Student: The target is a bacterial DUF86 domain-containing protein. How does the starting minibinder sit on it?

Target: MLNKDYYLLLSIQETLKKIIKYSSDYLNAEDFYENDRDFDATMMNFIVLGEEVGKLSDEFKQRHDQINWEKIYGLRNIIAHHYFGINVDLIWQIVENDISKLNEQIKPLIQSK

Starting design: MPLTEEEFEELAEDFAEELRKAAEEAWEAAEEGGDEAFEKGVKKFKRLLKRFLRFVYYYFNNQ

In silico complex, binder last:
């Protein structure tokens, strides 16, 4: 593992923890969206997450292809171009179902160094 | 820097379009006499503006 990829993984883990922090106190998508401070913090951290993923080496991403790196970067691009018109239900689905799983997938990659 | 300058400009255009839509909704509601619809449009407009200003602050403080 390149030193660059290791430090990016640490940053990715911190970004995932922020997303969890800002998105975890809500019962549903509507409740989440109505707290615009937490919703926007989550959106910005998805953009950061995609940037961090985009900087990972191709070799690293190919070796760990159990993680859908393209989907993570694709979400960043959707948000960057449609931030104020974003599909709130899409964001809620991701925070509800996918972020904790990704965080658990990242942990062993950091520990294997 | 999570966004390029070009991406920030596109996002500002996205904001302007959503703000324009909110203003049009409020205007149309006022013409038709729908007080509840007008207040909803004003609330949407104010919220978009607040969110954009927060985003601008974040963008320039995370350069």
């Amino acid at each position: 593992m390149l030193n660059k990829d290791y430090y990016l993984l640490l940053s990715i883990q911190e970004t995932l923890k922020k997303i969890i922090k800002y998105s975890s106190d809500y019962l549903n998508a509507e409740d989440f969206y109505e707290n615009d401070r937490d919703f926007d913090a989550t959106m910005m951290n998805f953009i950061v997450l995609g940037e961090e993923v985009g900087k990972l080496s191709d070799e690293f991403k190919q070796r760990h292809d159990q993680i859908n790196w393209e989907k993570i970067y694709g979400l960043r691009n959707i948000i960057a171009h449609h931030y104020f018109g974003i599909n709130v239900d899409l964001i809620w689905q991701i925070v509800e179902n996918d972020i904790s799983k990704l965080n658990e997938q990242i942990k062993p990659l950091i520990q294997s160094k | 820097m999570p966004l390029t300058e070009e991406e920030f400009e596109e996002l500002a255009e996205d904001f302007a379009e959503e703000l324009r839509k909110a203003a049009e909704e409020a205007w149309e509601a006022a013409e038709e006499g729908g007080d509840e619809a007008f207040e909803k449009g004003v609330k949407k407009f104010k919220r978009l503006l607040k969110r954009f200003l927060r985003f601008v602050y974040y963008y320039f403080n995370n350069q």

Tutor: It uses two helices. The first lies along the target's loop from His82 to Gly85, where binder residues Leu11, Phe15 and Phe52 gather around target Phe84. The second brings Lys50, Arg51 and Arg54 to the target's acidic Asp36 and Asp40, and Phe55 and Tyr58 to its Met44. Every structure and outcome here is computed, and none is measured.

Student: What happens with methionine in place of the binder's Arg51 and tyrosine in place of Phe55?

Tutor: This mutant scores below the starting design, with no reliable pose. Arg51 forms a salt bridge with target Asp40, which methionine cannot do, and tyrosine adds a hydroxyl where Phe55 meets target Met44 and Tyr83. Either could be responsible.

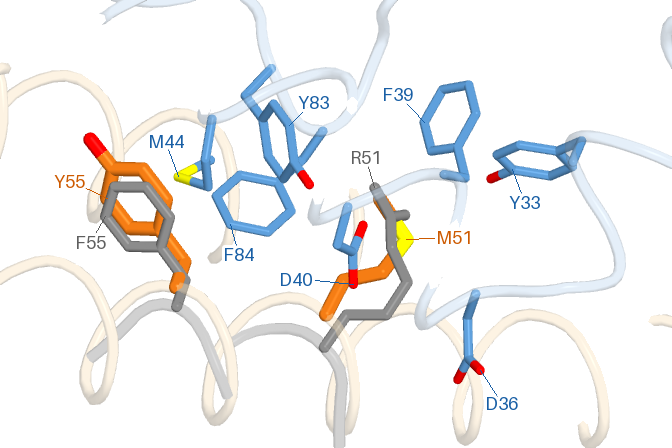
Methionine in place of Arg51 and tyrosine in place of Phe55 near target Asp40, Met44 and Tyr83, with old side chains gray, new ones orange and target residues blue. Dashes in these pictures mark polar contacts in a single prediction; only those that persist from model to model count as bonds in the text.

Student: And threonine in place of Leu11, with tyrosine in place of Phe15?

Tutor: A large predicted loss. Both original residues rest against target Phe84, and both replacements are more polar. The placement becomes uncertain, so I can only infer that this patch prefers nonpolar partners.

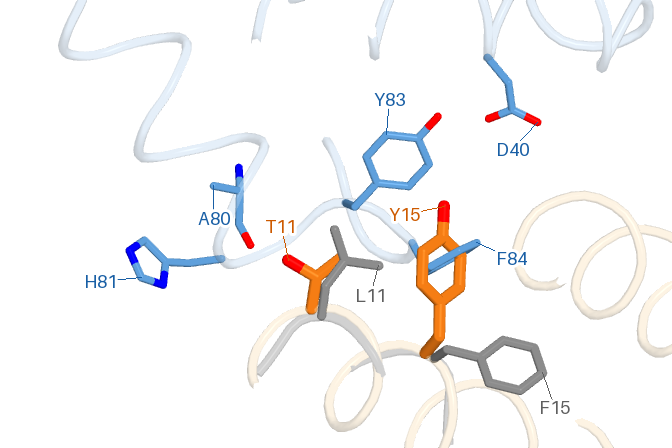
Threonine in place of Leu11 and tyrosine in place of Phe15, near target Tyr83 and Phe84.

Student: What about arginine in place of Leu11 and lysine in place of Arg47?

Tutor: It scores far below the start and finds no dependable position. Arginine would put a charge against the target's Tyr83 and Phe84 rings, while lysine might not preserve Arg47's hydrogen bond to the backbone of target Tyr33.

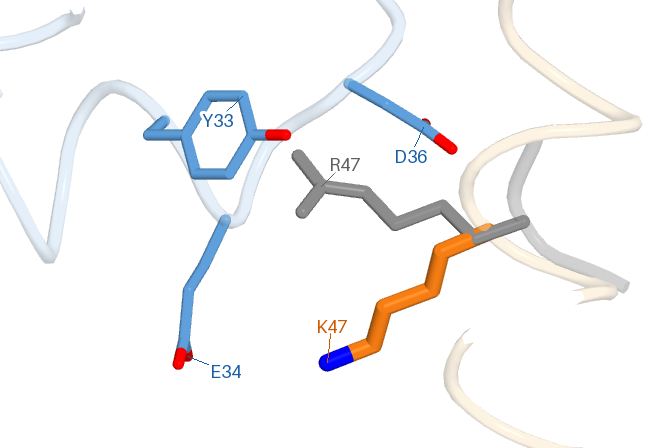
Lysine in place of Arg47, near target Tyr33, Glu34 and Asp36.

Student: Suppose the only mutation is isoleucine in place of Leu11.

Tutor: That brings a predicted gain and becomes the best design so far. Isoleucine keeps leucine's contacts with target Tyr83 and Phe84 and also reaches Ala80. It is equally hydrophobic but branches nearer the backbone, a shape that seems to fit better.

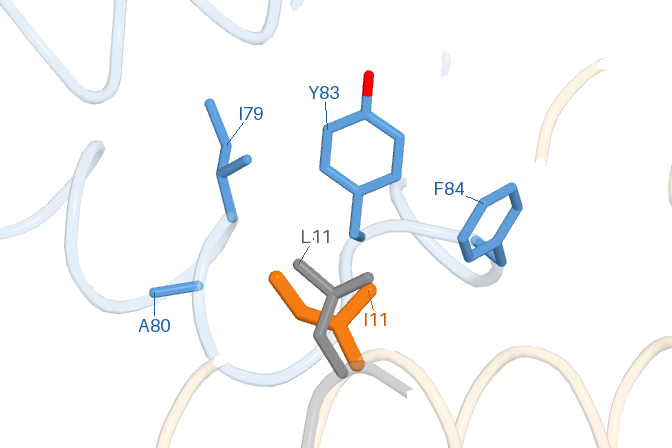
Isoleucine in place of Leu11, beside target Ala80, Tyr83 and Phe84.

Student: Building on that, how do tyrosine in place of Leu3, histidine in place of Asp14 and leucine in place of Arg51 fare?

Tutor: They give a large predicted loss, without a trustworthy pose. Three contacts are at risk: Leu3 against target Ile47, Asp14's hydrogen bonds to the target's loop backbone, and Arg51's salt bridge. Their effects cannot be separated.

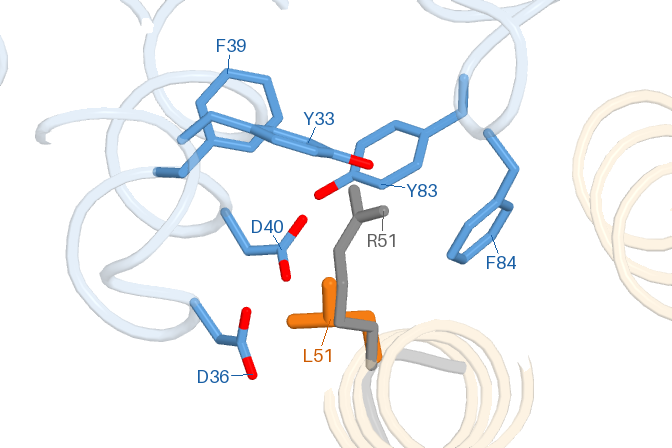
Leucine in place of Arg51, near target Asp36, Phe39, Asp40 and Phe84.

Student: How about tyrosine in place of Arg47 and methionine in place of Arg51?

Tutor: The mutant falls far below the best design so far. These arginines pair with target Asp36 and Asp40, respectively. Removing both positive charges plausibly explains why the model no longer settles on an arrangement.

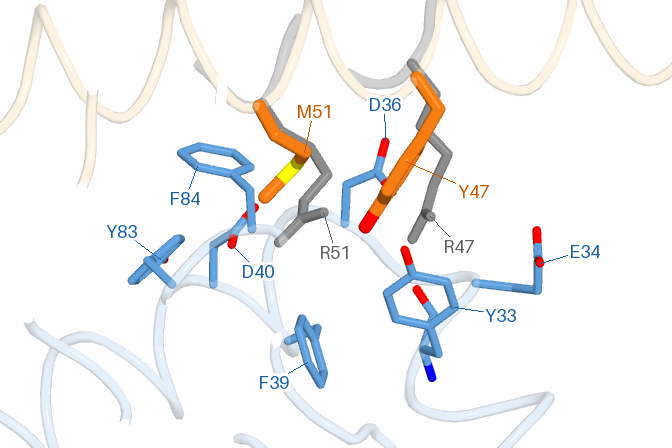
Tyrosine in place of Arg47 and methionine in place of Arg51, near target Tyr33, Asp36 and Asp40.

Student: What does alanine in place of Arg54 do by itself?

Tutor: It causes a large predicted loss. Arg54 forms a salt bridge with target Asp40, and alanine has neither the charge nor the reach. The pose becomes unreliable, suggesting that this bridge helps anchor the second helix.

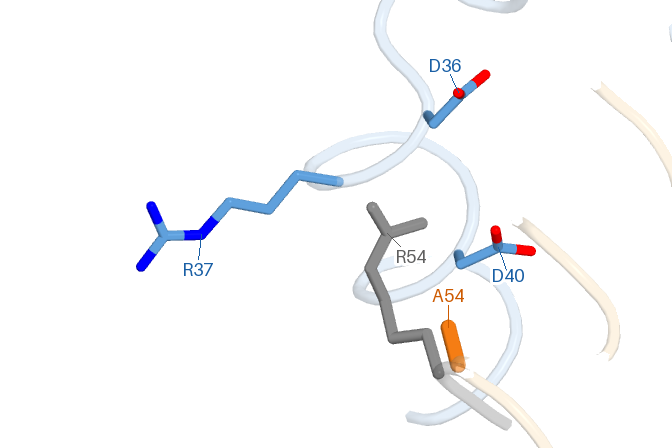
Alanine in place of Arg54, near target Asp36, Arg37 and Asp40.

Student: And leucine in place of Arg51, together with tryptophan in place of Phe55?

Tutor: This scores far below the best design so far, with no clear docking. Leucine gives up the bridge to target Asp40, and tryptophan may crowd the target's Met44 and Tyr83.

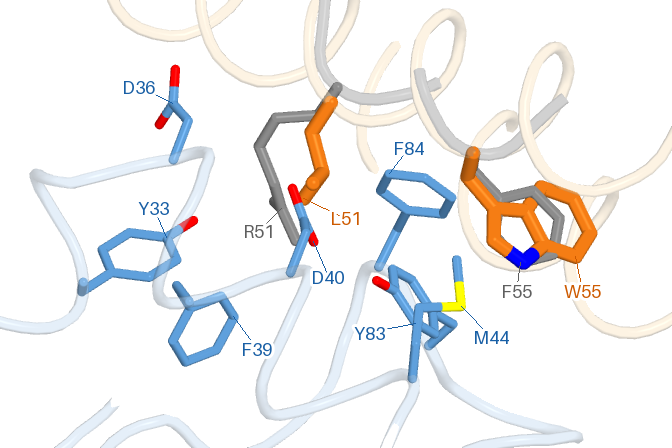
Leucine in place of Arg51 and tryptophan in place of Phe55, near target Asp40, Met44 and Tyr83.

Student: What if there is just tryptophan in place of Phe52?

Tutor: The predicted loss is large. Phe52 leans on target Phe84, and with tryptophan the complex cannot be placed reliably. The bigger double ring probably lacks room, either against the target or within the binder.

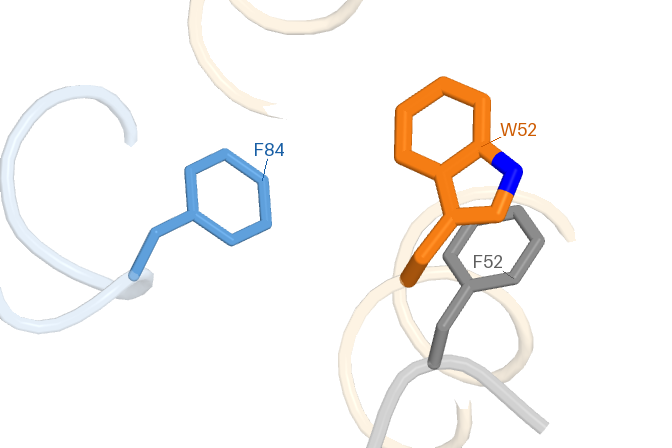
Tryptophan in place of Phe52, near target Phe84.

Student: Take glutamate in place of Asp14, arginine in place of Lys50 and valine in place of Phe55.

Tutor: Together they score far below the best design so far. Asp14 bonds to the target's loop, Lys50 only grazes target Asp36, and Phe55 covers target Met44 and Tyr83. Charges are preserved and there is no credible new pose, so the contacts leave the cause unclear.

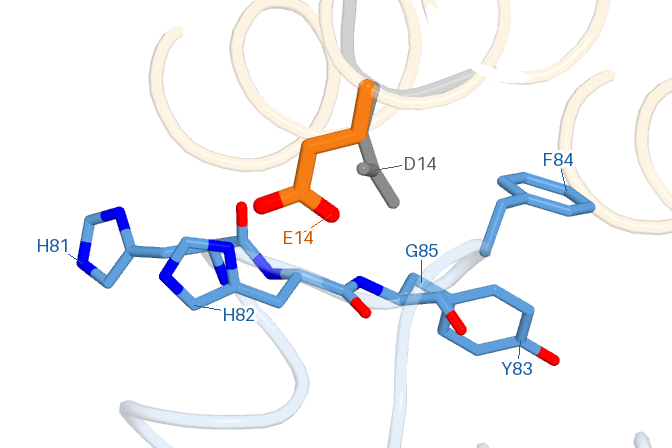
Glutamate in place of Asp14, near the target's His82, Tyr83, Phe84 and Gly85.

Student: What about isoleucine in place of Glu10, with valine in place of Phe55?

Tutor: A predicted gain, and both are carried forward. Isoleucine trades a hydrogen bond to target His81 for packing against it, and valine still touches target Met44 and Tyr83. Binder Arg54 also regains its bridge to target Asp36. The smaller valine may let the helix settle, though neither mutation can be credited alone.

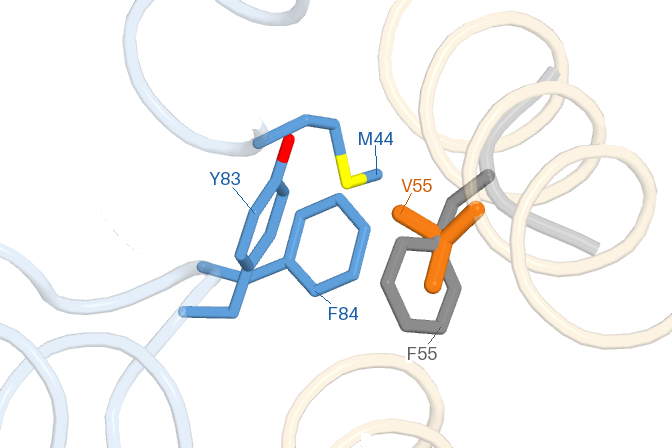
Valine in place of Phe55, beside target Met44, Tyr83 and Phe84.

Student: From there, how do leucine in place of Met1 and lysine in place of Arg54 do?

Tutor: They produce a large predicted loss and an uncertain pose. Met1 only brushes target Glu51, whereas Arg54 bridges target Asp36 and Asp40. I suspect lysine cannot span both as arginine's broad tip does, but the pairing leaves that open.

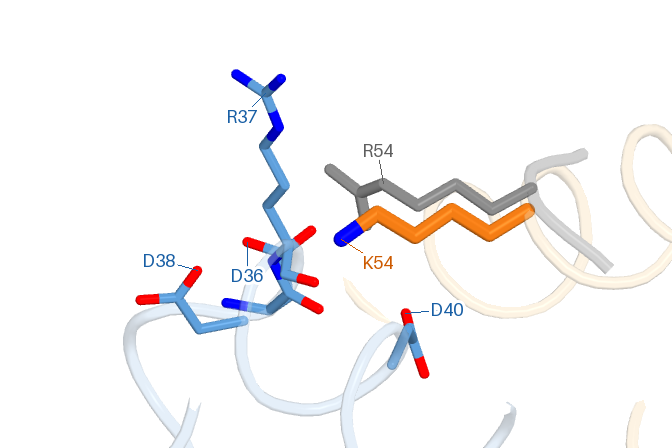
Lysine in place of Arg54, near target Asp36, Arg37 and Asp40.

Student: And tyrosine in place of Phe15, with leucine in place of Val55?

Tutor: That scores far below the best design so far. Tyrosine brings a hydroxyl toward target Phe84, and leucine adds bulk by target Met44 and Tyr83. With no firm pose, neither is established as the cause, though even the larger phenylalanine could fit at binder position 55.

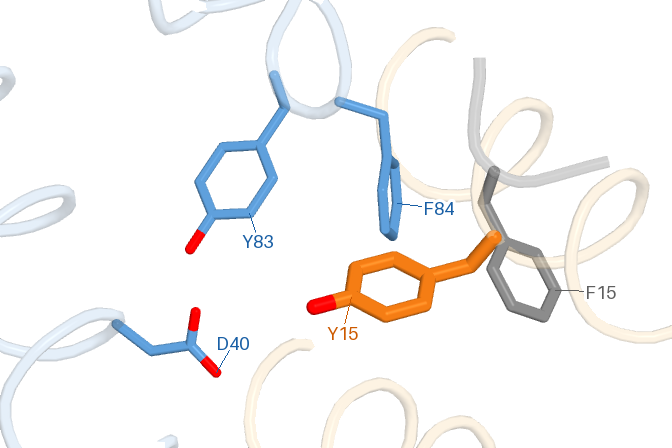
Tyrosine in place of Phe15, near target Asp40, Tyr83 and Phe84.

Student: What does leucine in place of Arg51 do alone?

Tutor: It gives a large predicted loss, and the placement becomes doubtful. Arg51 lies against target Asp36, Phe39 and Phe84 while bridging to Asp40. Leucine offers only a nonpolar surface, so the site appears to need arginine's length and charged tip.

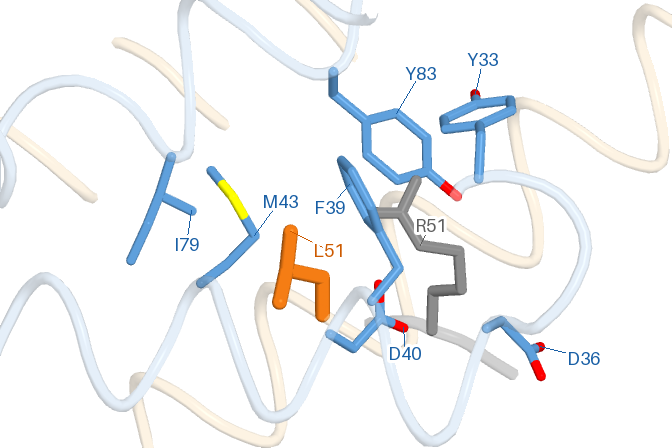
Leucine in place of Arg51, near target Asp36, Phe39 and Asp40.

Student: Consider methionine in place of Leu3, glutamine in place of Arg47 and glutamate in place of Arg54.

Tutor: The mutant lands far below the best design so far, lacking a convincing pose. Methionine alters the contact with target Ile47 and Ala80, and glutamine forfeits a bridge to target Asp36. Glutamate would face the target's Asp36 and Asp40, making repulsion a likely contributor.

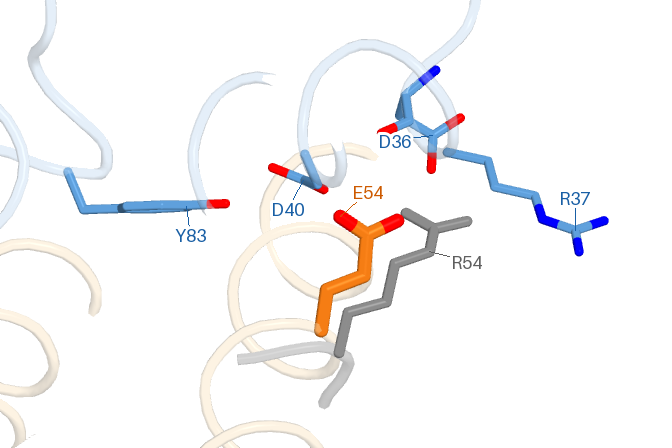
Glutamate in place of Arg54, near target Asp36, Arg37 and Asp40.

Student: How about valine in place of Ile11 and tyrosine in place of Lys50?

Tutor: A predicted loss. The shorter valine keeps target Tyr83 and Phe84 but misses Ala80. Tyrosine makes no lasting target contact, whereas Lys50 bridges to target Asp36. Both missing contacts could matter.

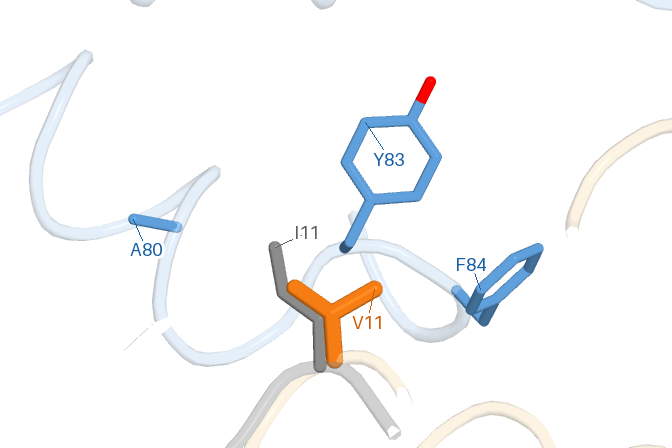
Valine in place of Ile11, near target Ala80, Tyr83 and Phe84.

Student: And valine in place of Ile10, tyrosine in place of Phe15 and histidine in place of Arg54?

Tutor: These score far below the best design so far, with no settled pose. Contacts with target His81 and Phe84 may suffer, and histidine, short and mostly neutral, is unlikely to replace Arg54's bridges to the target's aspartates.

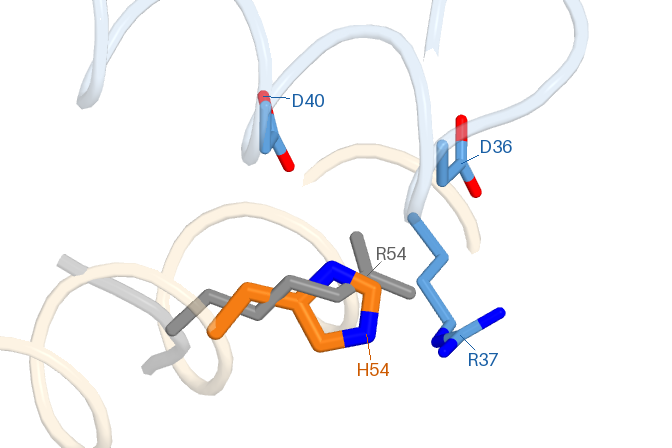
Histidine in place of Arg54, near target Asp36, Arg37 and Asp40.

Student: What happens with arginine in place of Lys50 and phenylalanine in place of Tyr58?

Tutor: The predicted gain is large, making this the best design so far. Arginine retains the bridge to target Asp36. Tyr58 touches only target Met44, but phenylalanine also reaches Ile47 and Val48. Shedding the hydroxyl probably suits that hydrophobic patch, although arginine may share the credit.

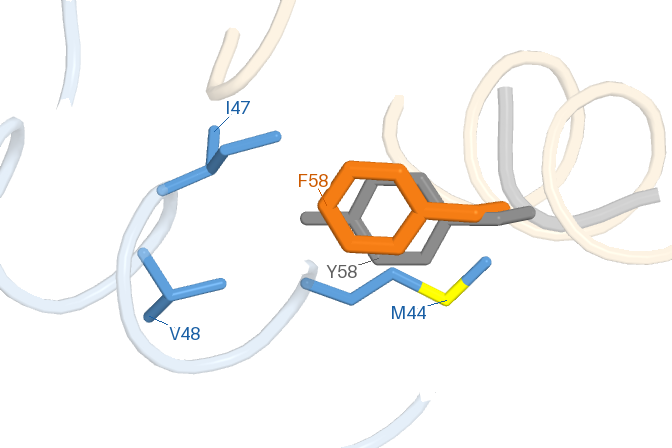
Phenylalanine in place of Tyr58, beside target Met44, Ile47 and Val48.

Student: What about glutamate in place of Asp14, isoleucine in place of Ala26 and methionine in place of Phe52?

Tutor: This scores above the best design so far, and all three stay. By now Asp14 only rests on target Phe84. The longer glutamate also touches His82 and restores hydrogen bonds to the target backbone at Tyr83, Phe84 and Gly85. Methionine keeps the Phe84 contact, and position 26 makes no steady target contact with either residue. No mutation is isolated here.

Notice that Glu14, Arg50 and Val55, which together gave a large predicted loss earlier, are now all present. A mutation's effect appears to depend on its surroundings.

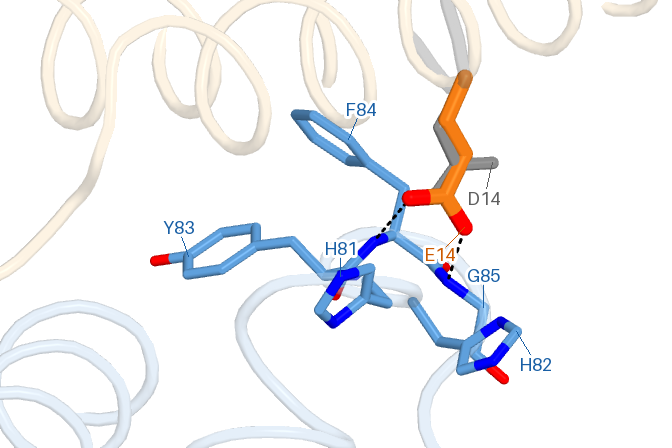
Glutamate in place of Asp14, beside the target's His82, Tyr83, Phe84 and Gly85.

Student: Which design is best overall?

Tutor: That last mutant, which scores far above the start and has a confidently predicted interface.

Final design: MPLTEEEFEIIAEEFAEELRKAAEEIWEAAEEGGDEAFEKGVKKFKRLLRRMLRVVYFYFNNQ

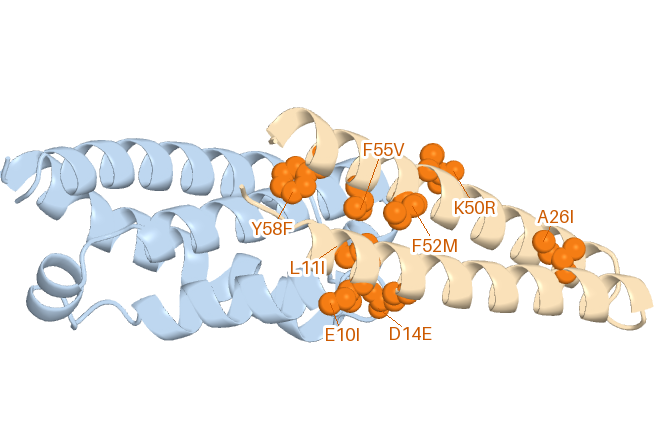
The final complex, with the target pale blue, the binder pale orange and side chains that differ from the start shown as orange spheres.

Student: So what does this target want from a binder?

Tutor: The predictions favor arginines at binder positions 47, 50, 51 and 54, facing target Asp36 and Asp40, with the clearest evidence at 51 and 54. Around target Phe84, they favor nonpolar side chains that fit closely: isoleucine at 11, phenylalanine at 15, and methionine or phenylalanine at 52. An acidic residue at 14, here glutamate, bonds to the target's loop backbone. The best design also sets Ile10 against target His81, Val55 against target Tyr83, and Phe58 against the target's Met44, Ile47 and Val48.

The predictions argue against replacing Arg51 or Arg54 and against tryptophan at 52. Polar residues at 11 and tyrosine at 15 also look unfavorable, though they appear only alongside other mutations.